A nanobody against the bacterial protein YoeB

The target is YoeB, a putative mRNA interferase, with this sequence: MPALQIAFSKTGWKQFQELMALDRKLFTRAMDLIDVAARDPFGGIGKPEPLKHQLAGCWSRRINERHRLVYRVDGNDLVVLACLYHYGDDH

The starting design is a nanobody, numbered sequentially along its chain: QVQLVETGGGLVQAGGSLRLSCAASGNIFSLYLMGWYRQAPGKQRELVAAIMKNGNRVYADSVQGRFTISRDNAKNAVYLQMNSLTPEDTAVYFCNAIYKRSPDTDYIYMYWGQGTQVTVSS

Folding the sequences together gives this model.
């Protein structure tokens, strides 16, 4: 299968910019995870896990101890929904 | 569909300079970011430099002071001036663009160029 097209929700794009400004090593890690997920949304590095409840259909991959890449497949798009931990995300 | 056209790669002696160019064309409503990444054999792709719509620039530590990114909004183009090149700068350099396709879409898209080889000989 060809790789999915990488896309961001509004929130995902905002957090991606924040991550770039915060820490370049974590930003590079996030890009690696996005590239892998675009080629294989459900396998590969970062311990991909399906999410539950209101996030059913979404997946996460670990960027580090705090931050996770949250994404879903939408047609031919891999849609990045989040990449930074924020207060209130502990549910 | 968006197209990225990369030019300016090649072979150069250590201490020399190159200028990379990348122009974006196609279905672009708003161009938020253009940047350059590089990938040496056996290594992961790493950020070299990026420039945002608001003019903010980011550089990797290894290129700070030697490389300069700029953009020409009228041409939807980005340029990377690379000075004081060393063999460690040898890599395939990829242009990328982050853009919105229309005012009505909720999604912001990222696209990669095919890359241009830069080789720095000692």
């Amino acid at each position: 299968m060809p790789a999915l097209q990488i896309a961001f929700s509004k929130t995902g794009w905002k957090q991606f910019q924040e991550l770039m400004a915060l820490d370049r090593k974590l930003f590079t890690r996030a890009m690696d995870l996005i590239d892998v997920a675009a080629r294989d949304p459900f396998g590969g590095i970062g311990k991909p896990e399906p999410l539950k409840h209101q996030l059913a259909g979404c997946w996460s991959r670990r960027i580090n101890e705090r931050h996770r890449l949250v994404y879903r497949v939408d047609g031919n798009d891999l849609v990045v929904l989040a990449c930074l931990y924020h207060y209130g995300d502990d549910h | 569909q968006v197209q990225l056209v990369e030019t300016g790669g090649g072979l150069v002696q250590a201490g020399g300079s190159l200028r990379l160019s990348c122009a974006a064309s196609g279905n672009i409503f708003s161009l938020y970011l253009m940047g350059w990444y590089r990938q040496a054999p056996g290594k992961q792709r790493e950020l070299v430099a990026a420039i945002m719509k608001n003019g903010n620039r980011v550089y990797a530590d290894s290129v700070q002071g030697r490389f300069t990114i700029s953009r020409d909004n009228a041409k939807n183009a980005v340029y990377l001036q690379m000075n004081s090149l060393t063999p460690e700068d040898t890599a395939v350099y990829f242009c990328n663009a982050i853009y919105k396709r229309s005012p009505d879409t909720d999604y912001i898209y990222m696209y990669w160029g095919q890359g241009t080889q830069v080789t720095v000989s000692s």

Its CDR3 runs beside a target strand, pairing backbones at target Ile6 and Phe8. CDR1 and CDR2 rest on the target's helical Trp13 and Met20, while the framework reaches target Phe27, Met31 and Asp32. Each swap is made on the template, the best design so far. All structures and binding changes here are computational predictions, not experimental observations.

What does p.Tyr32Ser do in CDR1? It is predicted to be harmless, but no improvement, so the template stays. Tyrosine lies against target Trp13, which serine only grazes. Binder Leu33 and Met52 also leave target Met20, while binder Arg45 gains a salt bridge to target Asp35, perhaps offsetting the losses.

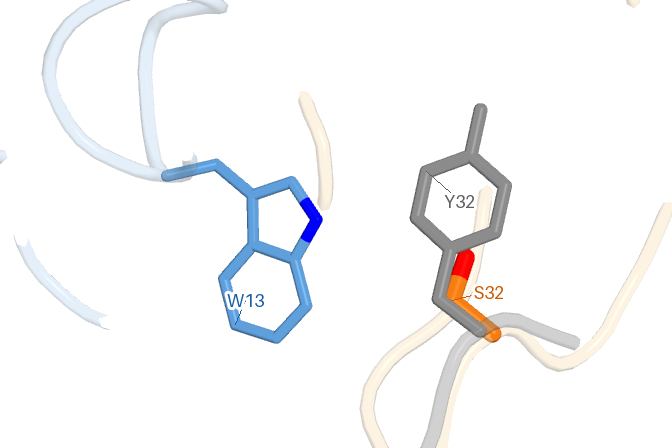
The p.Tyr32Ser swap beside target Trp13, with the old side chain gray, the new one orange and the target blue. The close-ups each come from a single predicted structure, whose polar contacts are dashed; the text counts only contacts that most of the models share.

How does p.Tyr59Gln fare in CDR2? The modelled interface improves, and this design becomes the template. Both residues hydrogen-bond to target Arg24 through their backbone, so the contacts leave the gain unexplained.

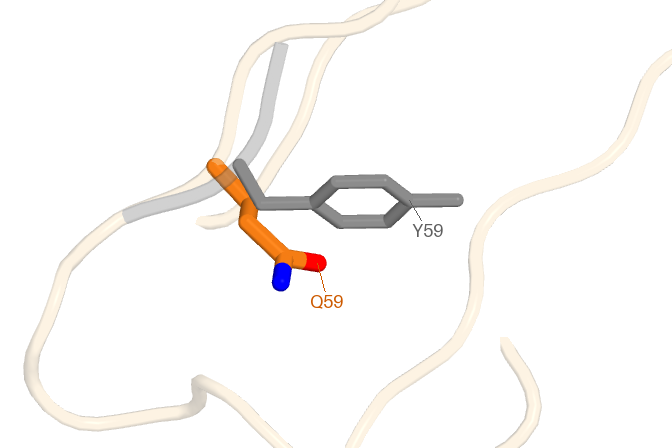
The p.Tyr59Gln swap, with no target residue near enough to draw.

What follows from p.Tyr109Asn in CDR3? The modelled interaction gets much weaker. Tyrosine covers target Gln5, Ala7 and Asp77 and hydrogen-bonds to that aspartate. Asparagine offers only a hydrogen bond to the backbone of target Ile6, probably a poor exchange for a broad ring with a polar tip.

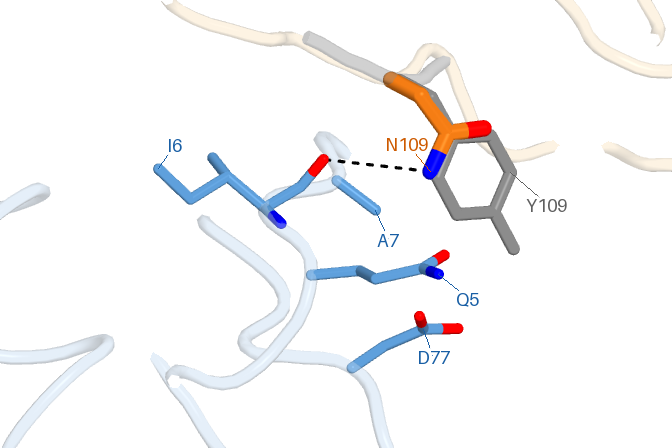
The p.Tyr109Asn swap with target Gln5, Ile6, Ala7 and Asp77.

Next door, what about p.Met110Asp? It is predicted to be very harmful. Methionine nestles among target Ile6, Phe8, Phe16 and Met31, while its backbone bonds to target Gln5 and Ile6. With aspartate, the binder cannot be placed reliably, plausibly because burying a charge in such oily surroundings is costly.

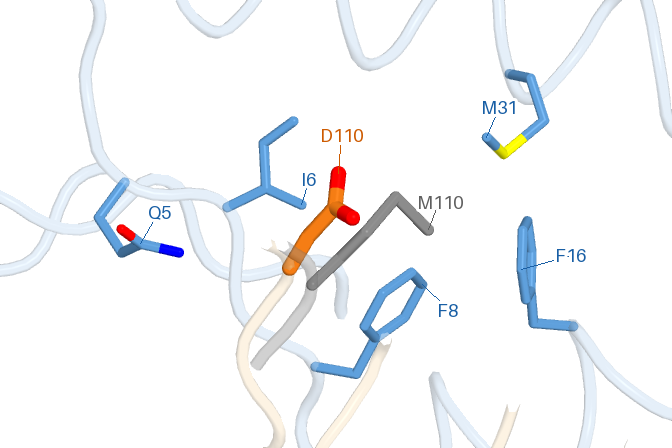
The p.Met110Asp swap with target Gln5, Ile6, Phe8, Phe16 and Met31.

How does CDR1 take p.Leu33Asp? The modelled interface deteriorates. Leucine touches target Trp13 and Met20, whereas aspartate finds no lasting partner. The binder shifts, gaining framework contacts with target Lys25 and Thr28 but losing others with Trp13, Met20 and Phe27. This nonpolar patch seems ill suited to a carboxylate.

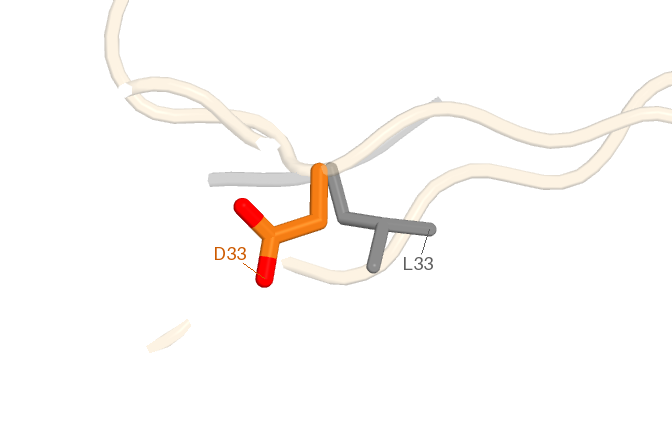
The p.Leu33Asp swap, with the old binder overlaid on the new pose and no target residue close enough to show.

What happens with p.Met110Ala? The modelled interaction weakens sharply. Alanine preserves the backbone pairing with target Ile6 but none of methionine's hydrophobic packing. Being nonpolar is apparently insufficient without the length to reach into the pocket.

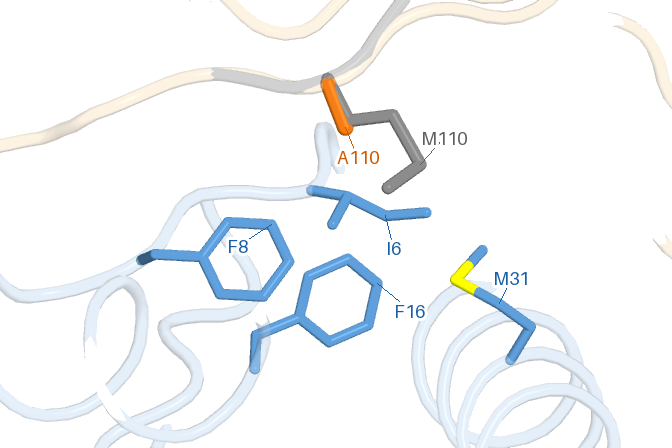
The p.Met110Ala swap with target Ile6, Phe8, Phe16 and Met31.

Where does p.Tyr109Leu lead? The modelled interface deteriorates greatly. Leucine keeps target Ala7 but gives up Gln5 and Asp77, and binder Met110 loses target Phe16. Hydrophobic bulk alone seems unable to replace tyrosine's flat face and hydroxyl.

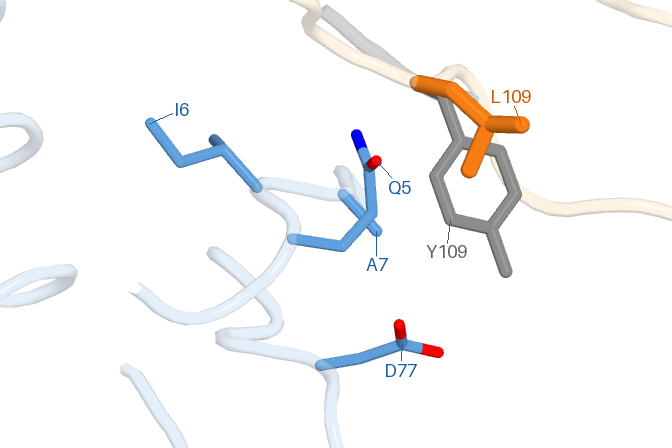
The p.Tyr109Leu swap with target Gln5, Ile6, Ala7 and Asp77.

And p.Tyr107Asp, also in CDR3? This swap is predicted to be severely harmful. Tyrosine rests on target Ala7 and Val79 and hydrogen-bonds to target Arg72 and Asp74, while aspartate merely brushes target Phe8. Binder Tyr109 also loses target Asp77, despite new packing elsewhere. Aspartate is probably too short, and nearby target acids may repel it.

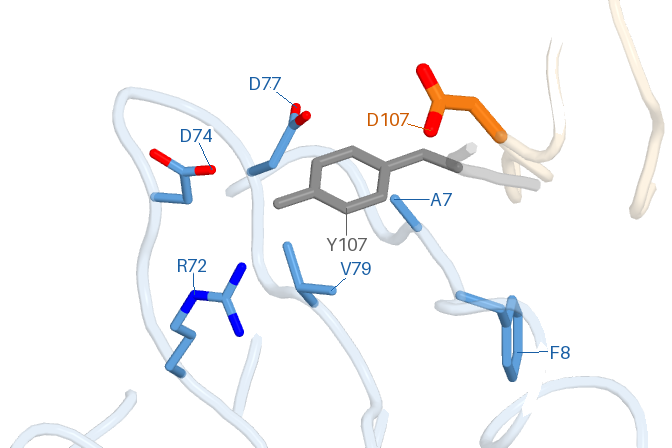
The p.Tyr107Asp swap with target Ala7, Phe8, Arg72, Asp74, Asp77 and Val79.

What comes of p.Tyr109Arg? The modelled interaction gets weaker, though less so than with asparagine or leucine. Arginine forms a salt bridge with target Asp77 but lacks the ring's packing on target Gln5 and Ala7. Keeping hold of the aspartate may soften the loss.

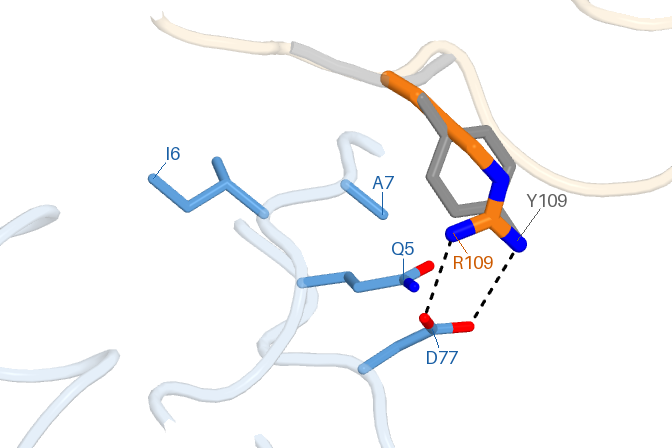
The p.Tyr109Arg swap with target Gln5, Ile6, Ala7 and Asp77.

Between these tyrosines, what is the effect of p.Ile108Gly? The modelled interface deteriorates substantially. The backbone bond to target Phe8 survives, but the packing on target Trp13 disappears, and new contacts with target Phe8 and Ser9 do not compensate. Glycine may also loosen a strand that branched isoleucine helps keep extended.

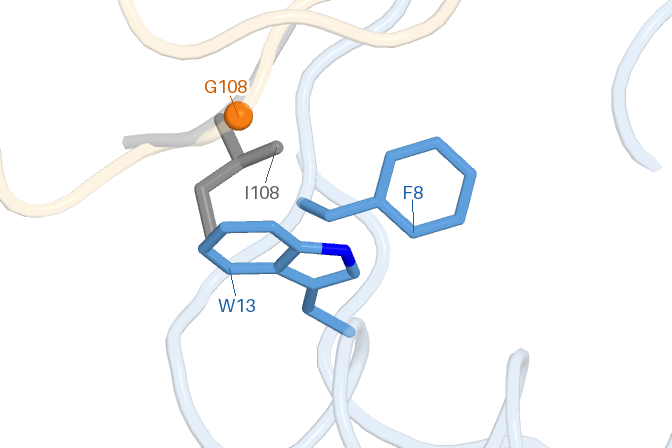
The p.Ile108Gly swap with target Phe8 and Trp13.

How does p.Met52Thr play out in CDR2? It is predicted to be harmful. Methionine reaches target Gln17 and Met20, while threonine, presumably too short, makes no consistent contact. Binder Leu33 also loses target Trp13, and binder Gln59 its bond to target Arg24.

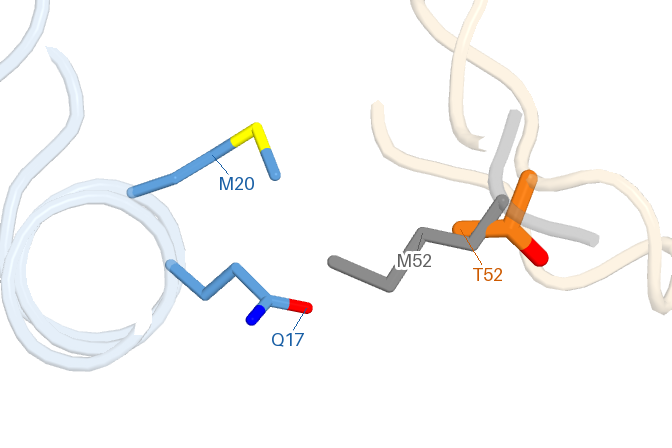
The p.Met52Thr swap with target Gln17 and Met20.

What does p.Leu33Pro bring? The modelled interaction weakens. Proline retains target Trp13 but misses Met20, and binder Tyr32 slips off Trp13. Like aspartate, it fails to span both target residues, and its rigid ring may reshape CDR1.

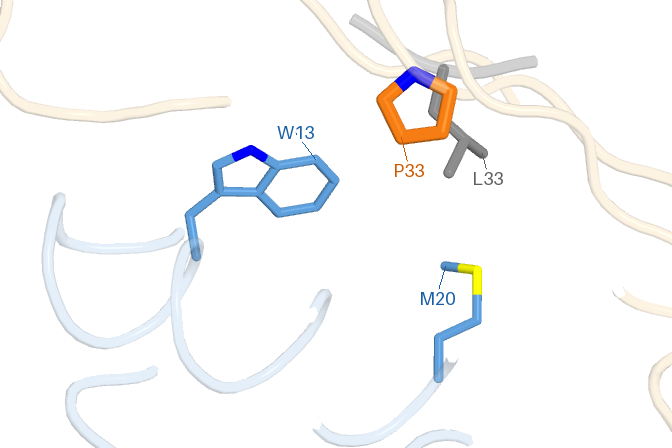
The p.Leu33Pro swap with target Trp13 and Met20.

How does the pocket receive p.Met110Tyr? The swap is predicted to be very harmful. Tyrosine keeps the backbone bonds and the packing on target Ile6, Phe8 and Met31, but misses Phe16, and binder Tyr109 stops packing on target Asp77. These modest changes hardly explain so large a drop; perhaps a rigid ring cannot adapt as methionine does.

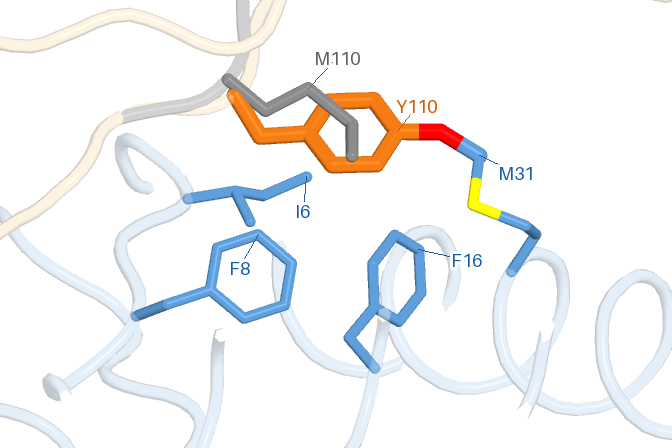
The p.Met110Tyr swap with target Ile6, Phe8, Phe16 and Met31.

What about p.Tyr32Leu? The modelled interaction gets stronger, and leucine joins Gln59 in the template. Both old and new side chains lie on target Trp13, so the contacts give no clear reason. Since serine was tolerated, the ring seems dispensable, and leucine may simply fit better.

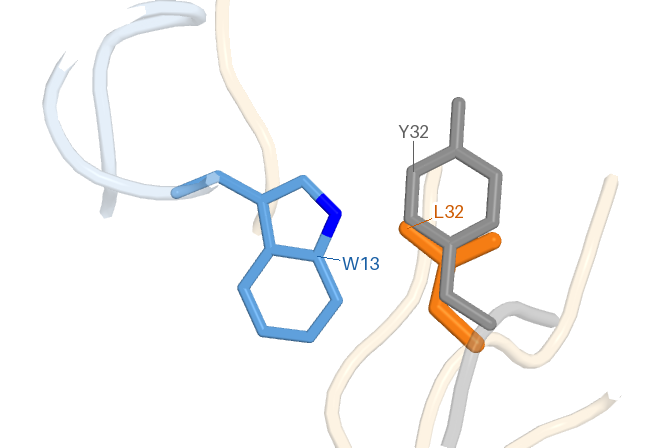
The p.Tyr32Leu swap with target Trp13.

What does p.Ile98Phe do in CDR3? It is predicted to be helpful and is carried forward. Isoleucine touches target Trp13 and Phe16; phenylalanine adds Phe8 and Met31, taking both over from binder Met110. Binder Tyr109 stops packing on target Asp77, but the framework gains contacts with target Arg24, Asp32 and Asp35. The larger ring probably fills this aromatic hollow more completely.

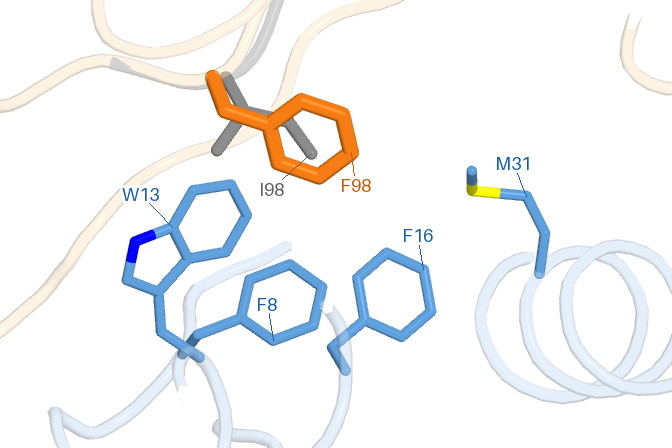
The p.Ile98Phe swap with target Phe8, Trp13, Phe16 and Met31.

Nearby, how does p.Asn96Lys fare? The modelled interface deteriorates greatly. Lysine presses on target Met31, which asparagine scarcely reaches. However, binder Tyr37 loses that methionine, and binder Arg45 loses its salt bridges to target Asp32 and Asp35. The long, charged side chain may disturb its neighbours by crowding or repulsion.

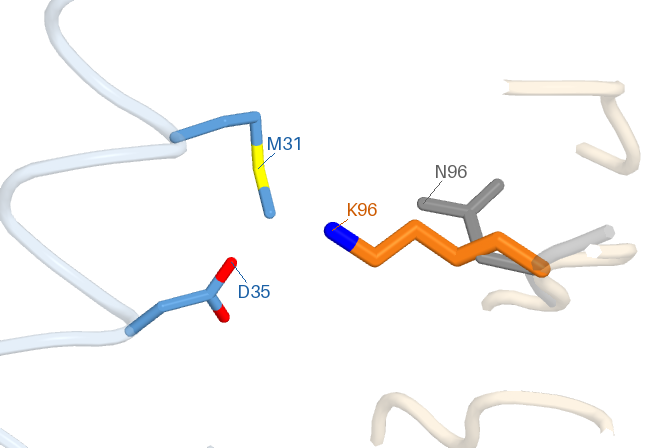
The p.Asn96Lys swap with target Met31 and Asp35.

The best design carries p.Tyr32Leu/p.Tyr59Gln/p.Ile98Phe. Its interface is confidently modelled, and its predicted interaction is much stronger than at the start.

Its sequence is: QVQLVETGGGLVQAGGSLRLSCAASGNIFSLLLMGWYRQAPGKQRELVAAIMKNGNRVQADSVQGRFTISRDNAKNAVYLQMNSLTPEDTAVYFCNAFYKRSPDTDYIYMYWGQGTQVTVSS

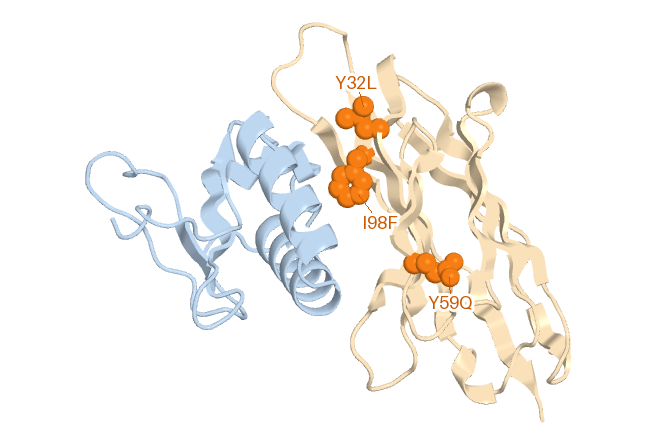
The final complex, with the target pale blue, the binder pale orange and side chains changed from the start as orange spheres.

So what does this target want? The predictions favor a CDR3 paired with its strand and held by well-fitting side chains. Binder positions 107 and 109 suit tyrosines, whose rings cover the surface around target Ala7 while reaching polar partners Arg72, Asp74 and Asp77. Position 108 suits a hydrophobic side chain against target Trp13, and position 98 a phenylalanine among target Phe8, Trp13, Phe16 and Met31. Flexible methionine is favored at 110, although its alternatives were tested only before Phe98 arrived.

Beyond CDR3, the predictions favor leucines at binder positions 32 and 33 over target Trp13, methionine rather than threonine at 52, glutamine at 59, and intact salt bridges from binder Arg45 to target Asp32 and Asp35. They argue against acids at 33, 107 or 110, proline at 33, lysine at 96, a tyrosine at 110, and shrinking any side chain from 107 to 110.